Biochemist: The target is a Cro/CI family transcriptional regulator from Betaproteobacteria: MVRSHLVELMRRHYLKATELARLANVNRSTVAALTRDRATRVDLSALERICTVLGCGLGDLLEIVPDEPRQNDNPPTARAT

The starting antibody Fv, numbered sequentially along each chain, is: VH: QVQLVQSGAEVKKPGASVKVSCKASGYTLTTPFSHWVRQAPGQGLEWMGYINLNLRVKEYNQKFKDRVTMTRDTSTSTVYMELSSLRSEDTAVYYCARHSVDDPPMNYWGQGTLVTVSS VL: DVVMTQSPLSLPVTLGQPASISCRSSQSLLFENGINFLHWFQQRPGQSPRRLIYKASNRSSGVPDRFSGSGSGTDFTLKISRVEAEDVGVYYCSQDFDPPITFGGGTKVEIK

Here is the predicted structure of the unmutated complex.
Amino acid sequence: MVRSHLVELMRRHYLKATELARLANVNRSTVAALTRDRATRVDLSALERICTVLGCGLGDLLEIVPDEPRQNDNPPTARAT
Amino acid sequence: QVQLVQSGAEVKKPGASVKVSCKASGYTLTTPFSHWVRQAPGQGLEWMGYINLNLRVKEYNQKFKDRVTMTRDTSTSTVYMELSSLRSEDTAVYYCARHSVDDPPMNYWGQGTLVTVSS
Amino acid sequence: DVVMTQSPLSLPVTLGQPASISCRSSQSLLFENGINFLHWFQQRPGQSPRRLIYKASNRSSGVPDRFSGSGSGTDFTLKISRVEAEDVGVYYCSQDFDPPITFGGGTKVEIK
Repeated sequence: MVRSHLVELMRRHYLKATELARLANVNRSTVAALTRDRATRVDLSALERICTVLGCGLGDLLEIVPDEPRQNDNPPTARAT
Repeated sequence: QVQLVQSGAEVKKPGASVKVSCKASGYTLTTPFSHWVRQAPGQGLEWMGYINLNLRVKEYNQKFKDRVTMTRDTSTSTVYMELSSLRSEDTAVYYCARHSVDDPPMNYWGQGTLVTVSS
Repeated sequence: DVVMTQSPLSLPVTLGQPASISCRSSQSLLFENGINFLHWFQQRPGQSPRRLIYKASNRSSGVPDRFSGSGSGTDFTLKISRVEAEDVGVYYCSQDFDPPITFGGGTKVEIK
């Protein structure tokens, strides 16, 4: 699955979804879908504009992760992101 | 290390405005978040707002939004906080504080600027 | 606004003894990734505030290991394992989870 790191990036920048949407000139629904890991399709130019505002690469925003969670992962294991 | 040097103490009359400066030196390119926090004599800390110097985004505490303006001069690495329509209860030490994107919040603090509002 | 409540307001301590300061928030400061957006600041007499602890439990650079932070969600604790004379001052908790950024009322640590 593809995981979005958008919420963490927004918090590092003290940005709300409405502010990011305005700065990147993207629909607020696109930002909302990325913050909830619900996006199945995203316009590539929208991703580029979001990354430009945040000063990050596409690989910082999106990550491919295993589809099935590990069993007995009660506490989340924090890795460097 | 980032060092923050603020402008000197000021005495103002009620109804006037004050503009406090905060000049950064050192690794200033990596600390785009600039906050202002005040402390009335014998009181706690009160956040006034911040400016993100890279994204040109500002957010003010609603308590001050009609009276506070935060600005920057990128050529001198200086940020300013202006507070208008001063009252005696605005007597406080005003601090600037900054941090990097990766190290929130407020890791670097200025020395403070005493603003006294009296007739 | 998130209300931050500290206790005690005044904490007289004997040199070399432990001190513990409580901070409670009116809403959870725990984010989905397991990070608590709760921070501790120290203000020595006549000085600017200094960040001691960020994200509940991480010591800032140069902060002695006798300072530790713990807690999650709405309840947080700052501990000083052995109070030294230089630890006199006022300690504030703060949240940057939900703006406006708010501080607790402070805890004054004094040597008795």

How does it sit?

Structural biologist: All structures and binding outcomes here are computed, not measured. Heavy F33, H35, Y50 and H99 and light D96 surround the target's loop residue Y14. Light F31, F37 and F97 pack against target R11, heavy D102 forms a salt bridge with target R12, and heavy L55 rests on target V53.

Biochemist: Would light P99F strengthen the grip?

Structural biologist: Yes, predicted binding strengthens, making this the parent for further swaps. The proline has no lasting contact, whereas phenylalanine reaches target Y14, probably enclosing that ring more fully.

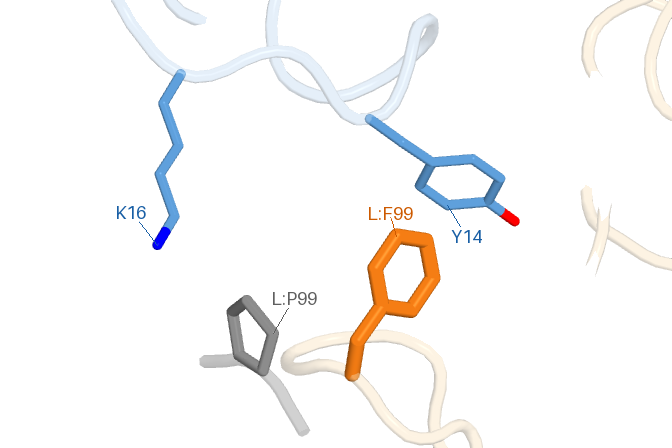
Light P99F near target Y14 and K16, with the old side chain gray, the new one orange and target residues blue. Dashes in these pictures mark polar contacts in a single prediction; the text counts only contacts that most of the models share.

Biochemist: Do heavy F33I and N54R compromise binding?

Structural biologist: No, they're a predicted improvement, and both carry forward. Isoleucine keeps the phenylalanine's packing on target H13 and Y14, while arginine hydrogen-bonds to the target's V53 backbone, which asparagine doesn't reach. Heavy Y50 and N52 gain backbone bonds to target Y14 and H13, though heavy D102 loses its salt bridge. Neither swap gets sole credit.

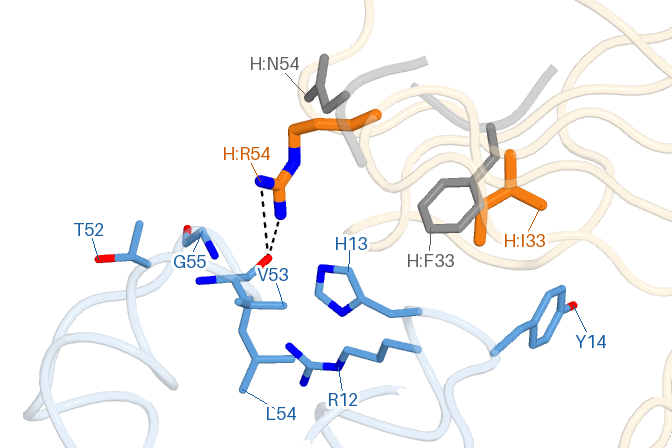
Heavy F33I and N54R near target H13, Y14 and V53.

Biochemist: Would you keep heavy L55A with H99F?

Structural biologist: Drop it; predicted binding suffers badly. In the parent, the leucine covers target L15, L23 and V53, and the histidine lies against target Y14. No reliable pose emerges, so lost hydrophobic contact and crowding around Y14 are only guesses.

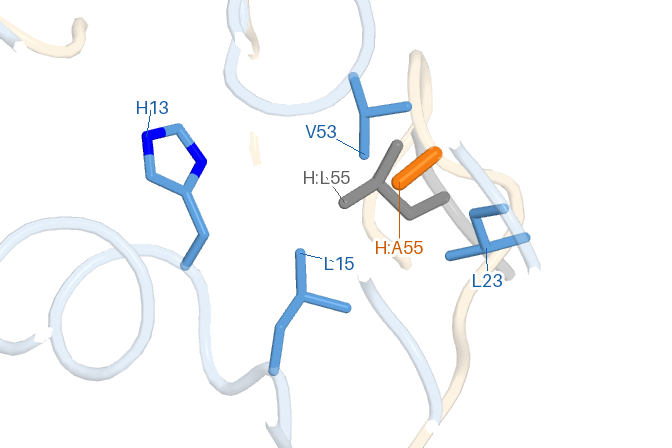
Heavy L55A with target H13, L15, L23 and V53.

Biochemist: Where does a design with heavy T31N, heavy P104G and light F37Y land?

Structural biologist: Above the parent in the predictions, so it takes over. Heavy 31 still only grazes target H13, heavy 104 stays out of contact, and the tyrosine packs on target R11 as phenylalanine does. The contacts don't explain the gain.

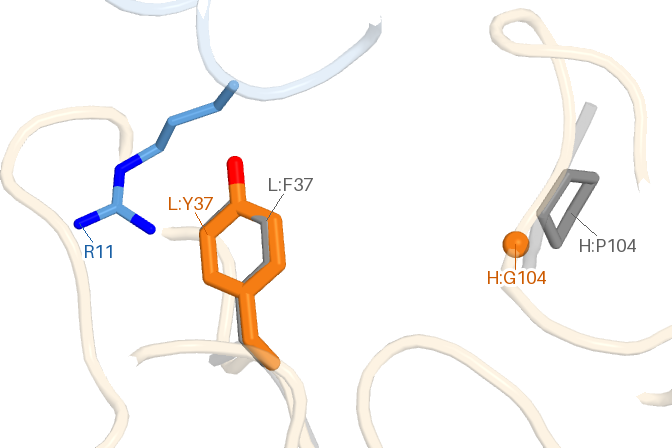
Light F37Y and heavy P104G, with target R11.

Biochemist: Should heavy R54N with light N33D count as a gain in binding?

Structural biologist: No, it's a predicted loss. Asparagine gives up the bond to the target's V53 backbone, and heavy N52 loses its backbone bond too, although heavy D102's salt bridge returns. Light 33 skims target E8 either way, so I suspect the missing arginine.

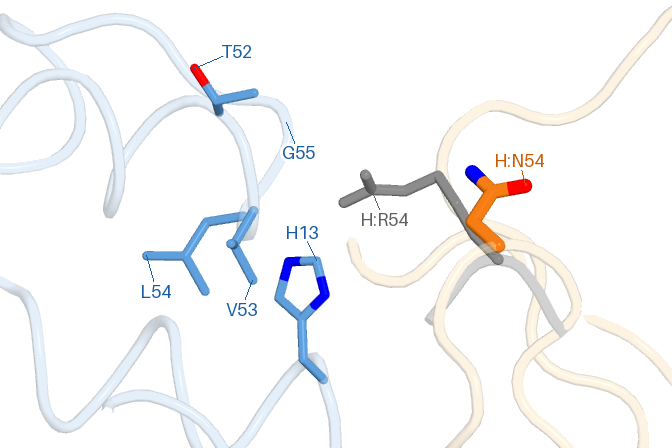
Heavy R54N near target T52, V53 and L54.

Biochemist: Would heavy R54M with light D96V tighten the hold?

Structural biologist: No, the modelled grip weakens sharply. Methionine can't donate arginine's hydrogen bond, and valine packs on target Y14 without aspartate's bond to it. Losing two polar anchors together may explain the size of the drop.

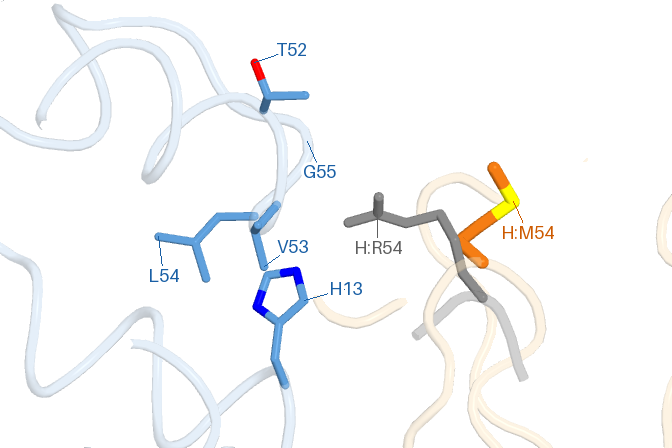
Heavy R54M near target T52, V53 and L54.

Biochemist: Does heavy D103G alone compromise binding?

Structural biologist: Yes, severely, the predictions say. The aspartate has no stable target contact, and glycine just brushes target R12. Yet heavy Y50 and N52 lose their backbone bonds, and heavy V57 leaves target L15. Perhaps the aspartate shapes CDR-H3, and a flexible glycine lets the interface shift.

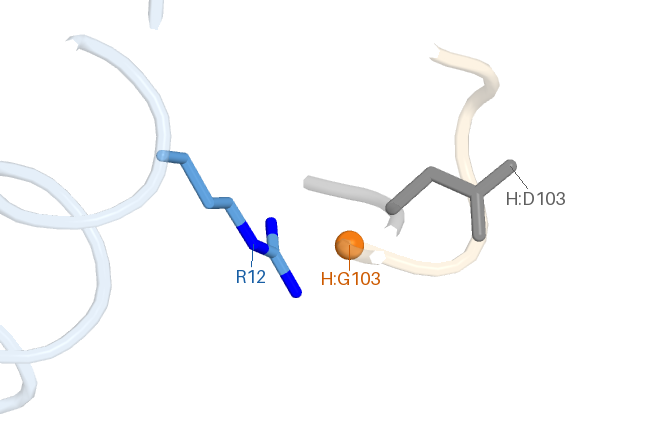
Heavy D103G near target R12, with the old binder laid onto the new pose.

Biochemist: Keep or drop heavy I33Y with light F31L?

Structural biologist: Drop it; expected binding falls a long way. Tyrosine still packs on target H13 and Y14, and leucine retains target V7 and R11 while adding E8. But heavy N52's backbone bond goes, and light K55 approaches the like-charged target R12. The bulkier tyrosine may displace its neighbors.

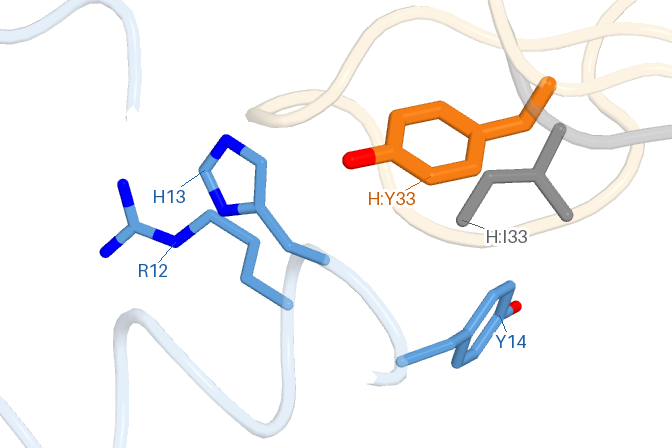
Heavy I33Y beside target R12, H13 and Y14.

Biochemist: Where do heavy I33R, heavy D102E and light F31Y put us?

Structural biologist: Far below the parent, by prediction, with no trustworthy pose to inspect. Arginine puts a charge where isoleucine packs against target H13 and Y14, which could be costly, but I can't separate the three swaps.

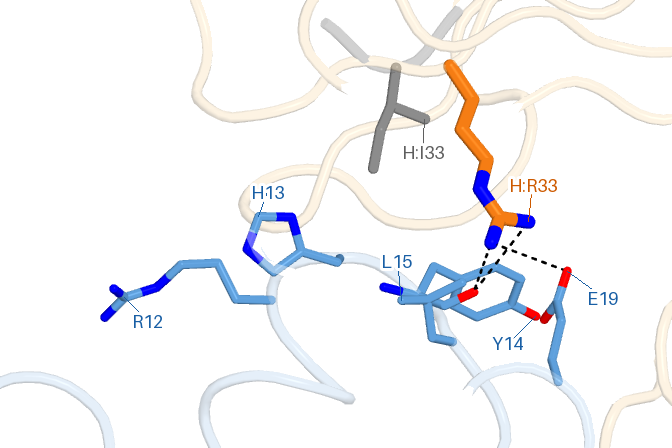
Heavy I33R with target R12, H13, Y14, L15 and E19.

Biochemist: Is heavy I33F with L55P a gain-of-binding design?

Structural biologist: No, the computed loss is large. Phenylalanine keeps isoleucine's partners, and proline still touches target L15 and V53, but heavy Y50, N52 and R54 all lose their bonds to the target backbone. Proline may distort CDR-H2, or the larger ring may push it away.

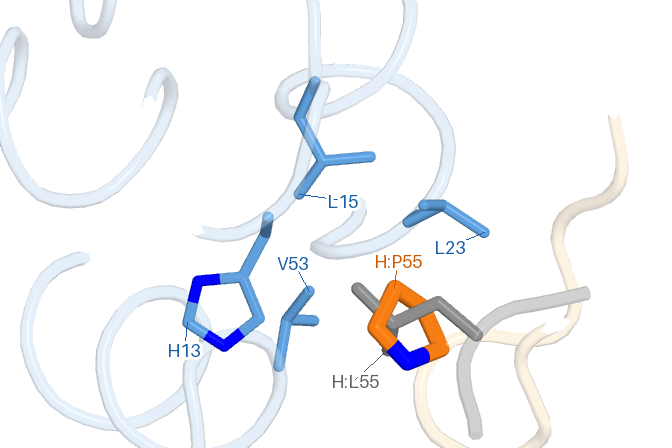
Heavy L55P with target H13, L15, L23 and V53.

Biochemist: Would heavy R54M with light Y37R and F97Y strengthen binding?

Structural biologist: No, it's predicted to weaken. Methionine again forfeits the bond to target V53. Light R37 replaces aromatic packing on target R11 with a probably repulsive charge, and light Y97 keeps its backbone bond to R11 but stops packing there.

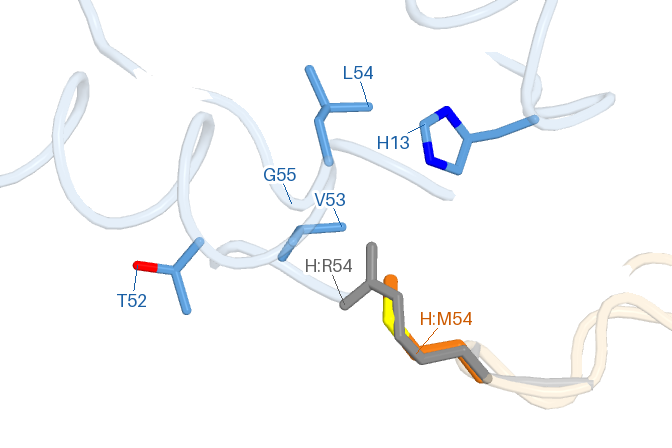
Heavy R54M beside target H13 and V53.

Biochemist: Do heavy R54H and V101D compromise it?

Structural biologist: Yes, modelled binding declines. Histidine misses the target's V53 backbone. Aspartate might seem suited to target R12, but it finds no lasting partner and gives up valine's packing on target R12 and H13.

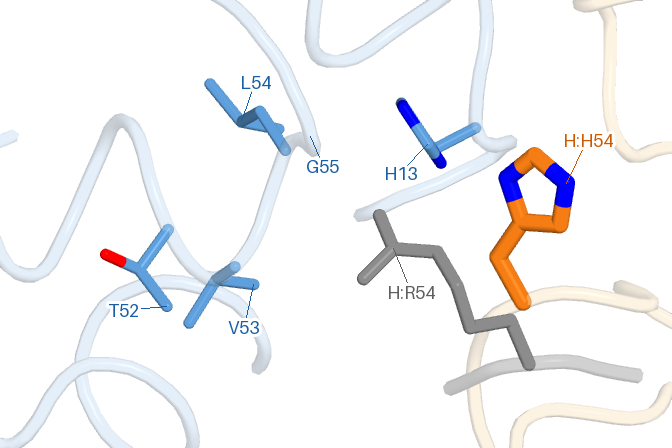
Heavy R54H near target T52, V53 and L54.

Biochemist: Would you keep heavy N52H with light N33D?

Structural biologist: Either way; predicted binding hardly shifts, so the parent stays. Histidine trades asparagine's bond to the target's H13 backbone for packing and a bond to H13 itself, plausibly an even exchange. Light D33 remains peripheral, and its tolerance here supports blaming R54N earlier.

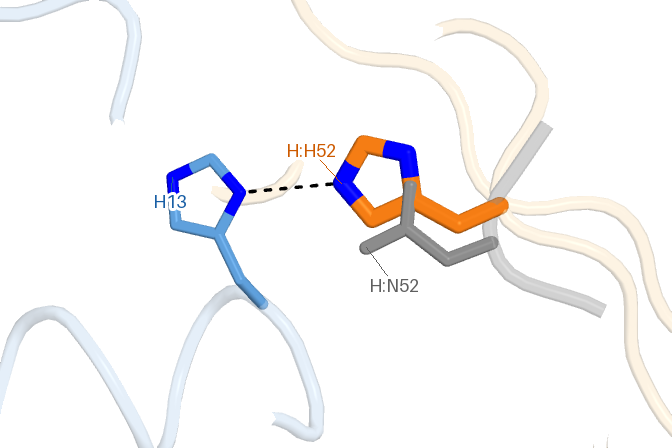
Heavy N52H beside target H13.

Biochemist: Where does heavy P32S with R54K land?

Structural biologist: Below the parent, as modelled. Heavy 32 has no regular contact before or after. Lysine keeps the charge but bonds to the backbone of target T52 instead of V53. Charge alone may not suffice, though losing proline's rigidity could also matter.

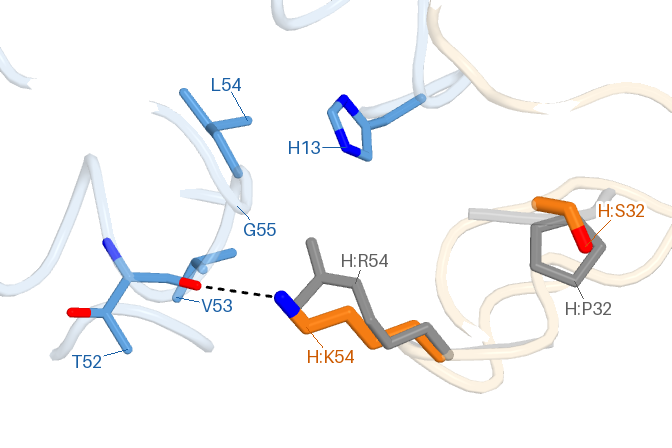
Heavy R54K and P32S, with target H13, T52 and V53.

Biochemist: Does heavy D103G with light I35V gain binding?

Structural biologist: No, it loses heavily in the predictions. Valine gives up isoleucine's faint touch on target E8. Glycine again grazes target R12, and the heavy Y50 and N52 backbone bonds vanish as with D103G alone, making it the likely cause.

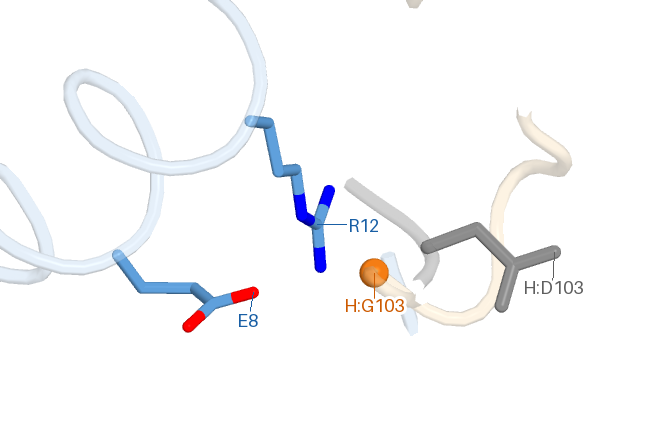
Heavy D103G with target E8 and R12, the old binder laid onto the new pose.

Biochemist: Which design comes out best?

Structural biologist: The one carrying heavy T31N, F33I, N54R and P104G with light F37Y and P99F. It is predicted to bind far better than the start, with a confidently modelled interface: VH: QVQLVQSGAEVKKPGASVKVSCKASGYTLTNPISHWVRQAPGQGLEWMGYINLRLRVKEYNQKFKDRVTMTRDTSTSTVYMELSSLRSEDTAVYYCARHSVDDGPMNYWGQGTLVTVSS VL: DVVMTQSPLSLPVTLGQPASISCRSSQSLLFENGINYLHWFQQRPGQSPRRLIYKASNRSSGVPDRFSGSGSGTDFTLKISRVEAEDVGVYYCSQDFDFPITFGGGTKVEIK

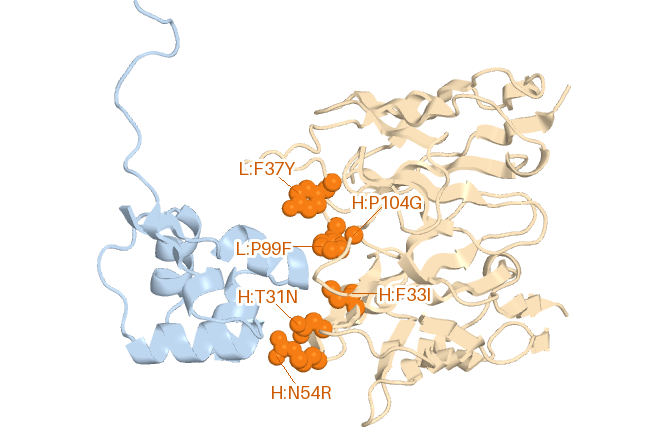
The final complex, target pale blue and binder pale orange, with side chains that differ from the start as orange spheres.

Biochemist: So what does this target want?

Structural biologist: The predictions favor enclosing target Y14 with heavy I33, H35, Y50 and H99 and light F99, while light D96 supplies a hydrogen bond. They favor aromatics at light 31, 37 and 97 against target R11, and hydrophobic heavy L55, V57 and V101 against target V53, L15 and H13 respectively. Heavy Y50, N52 and R54 bond to the target backbone, with histidine tolerated at 52 and arginine preferred at 54.

Avoid glycine at heavy 103, even though the aspartate makes no steady contact. Bulky residues at heavy 33, alanine or proline at heavy 55, and positive charge beside target R11 also look unfavorable, though those swaps never appear alone. A salt bridge to target R12 seems dispensable: several designs regain it and still fall below the parent.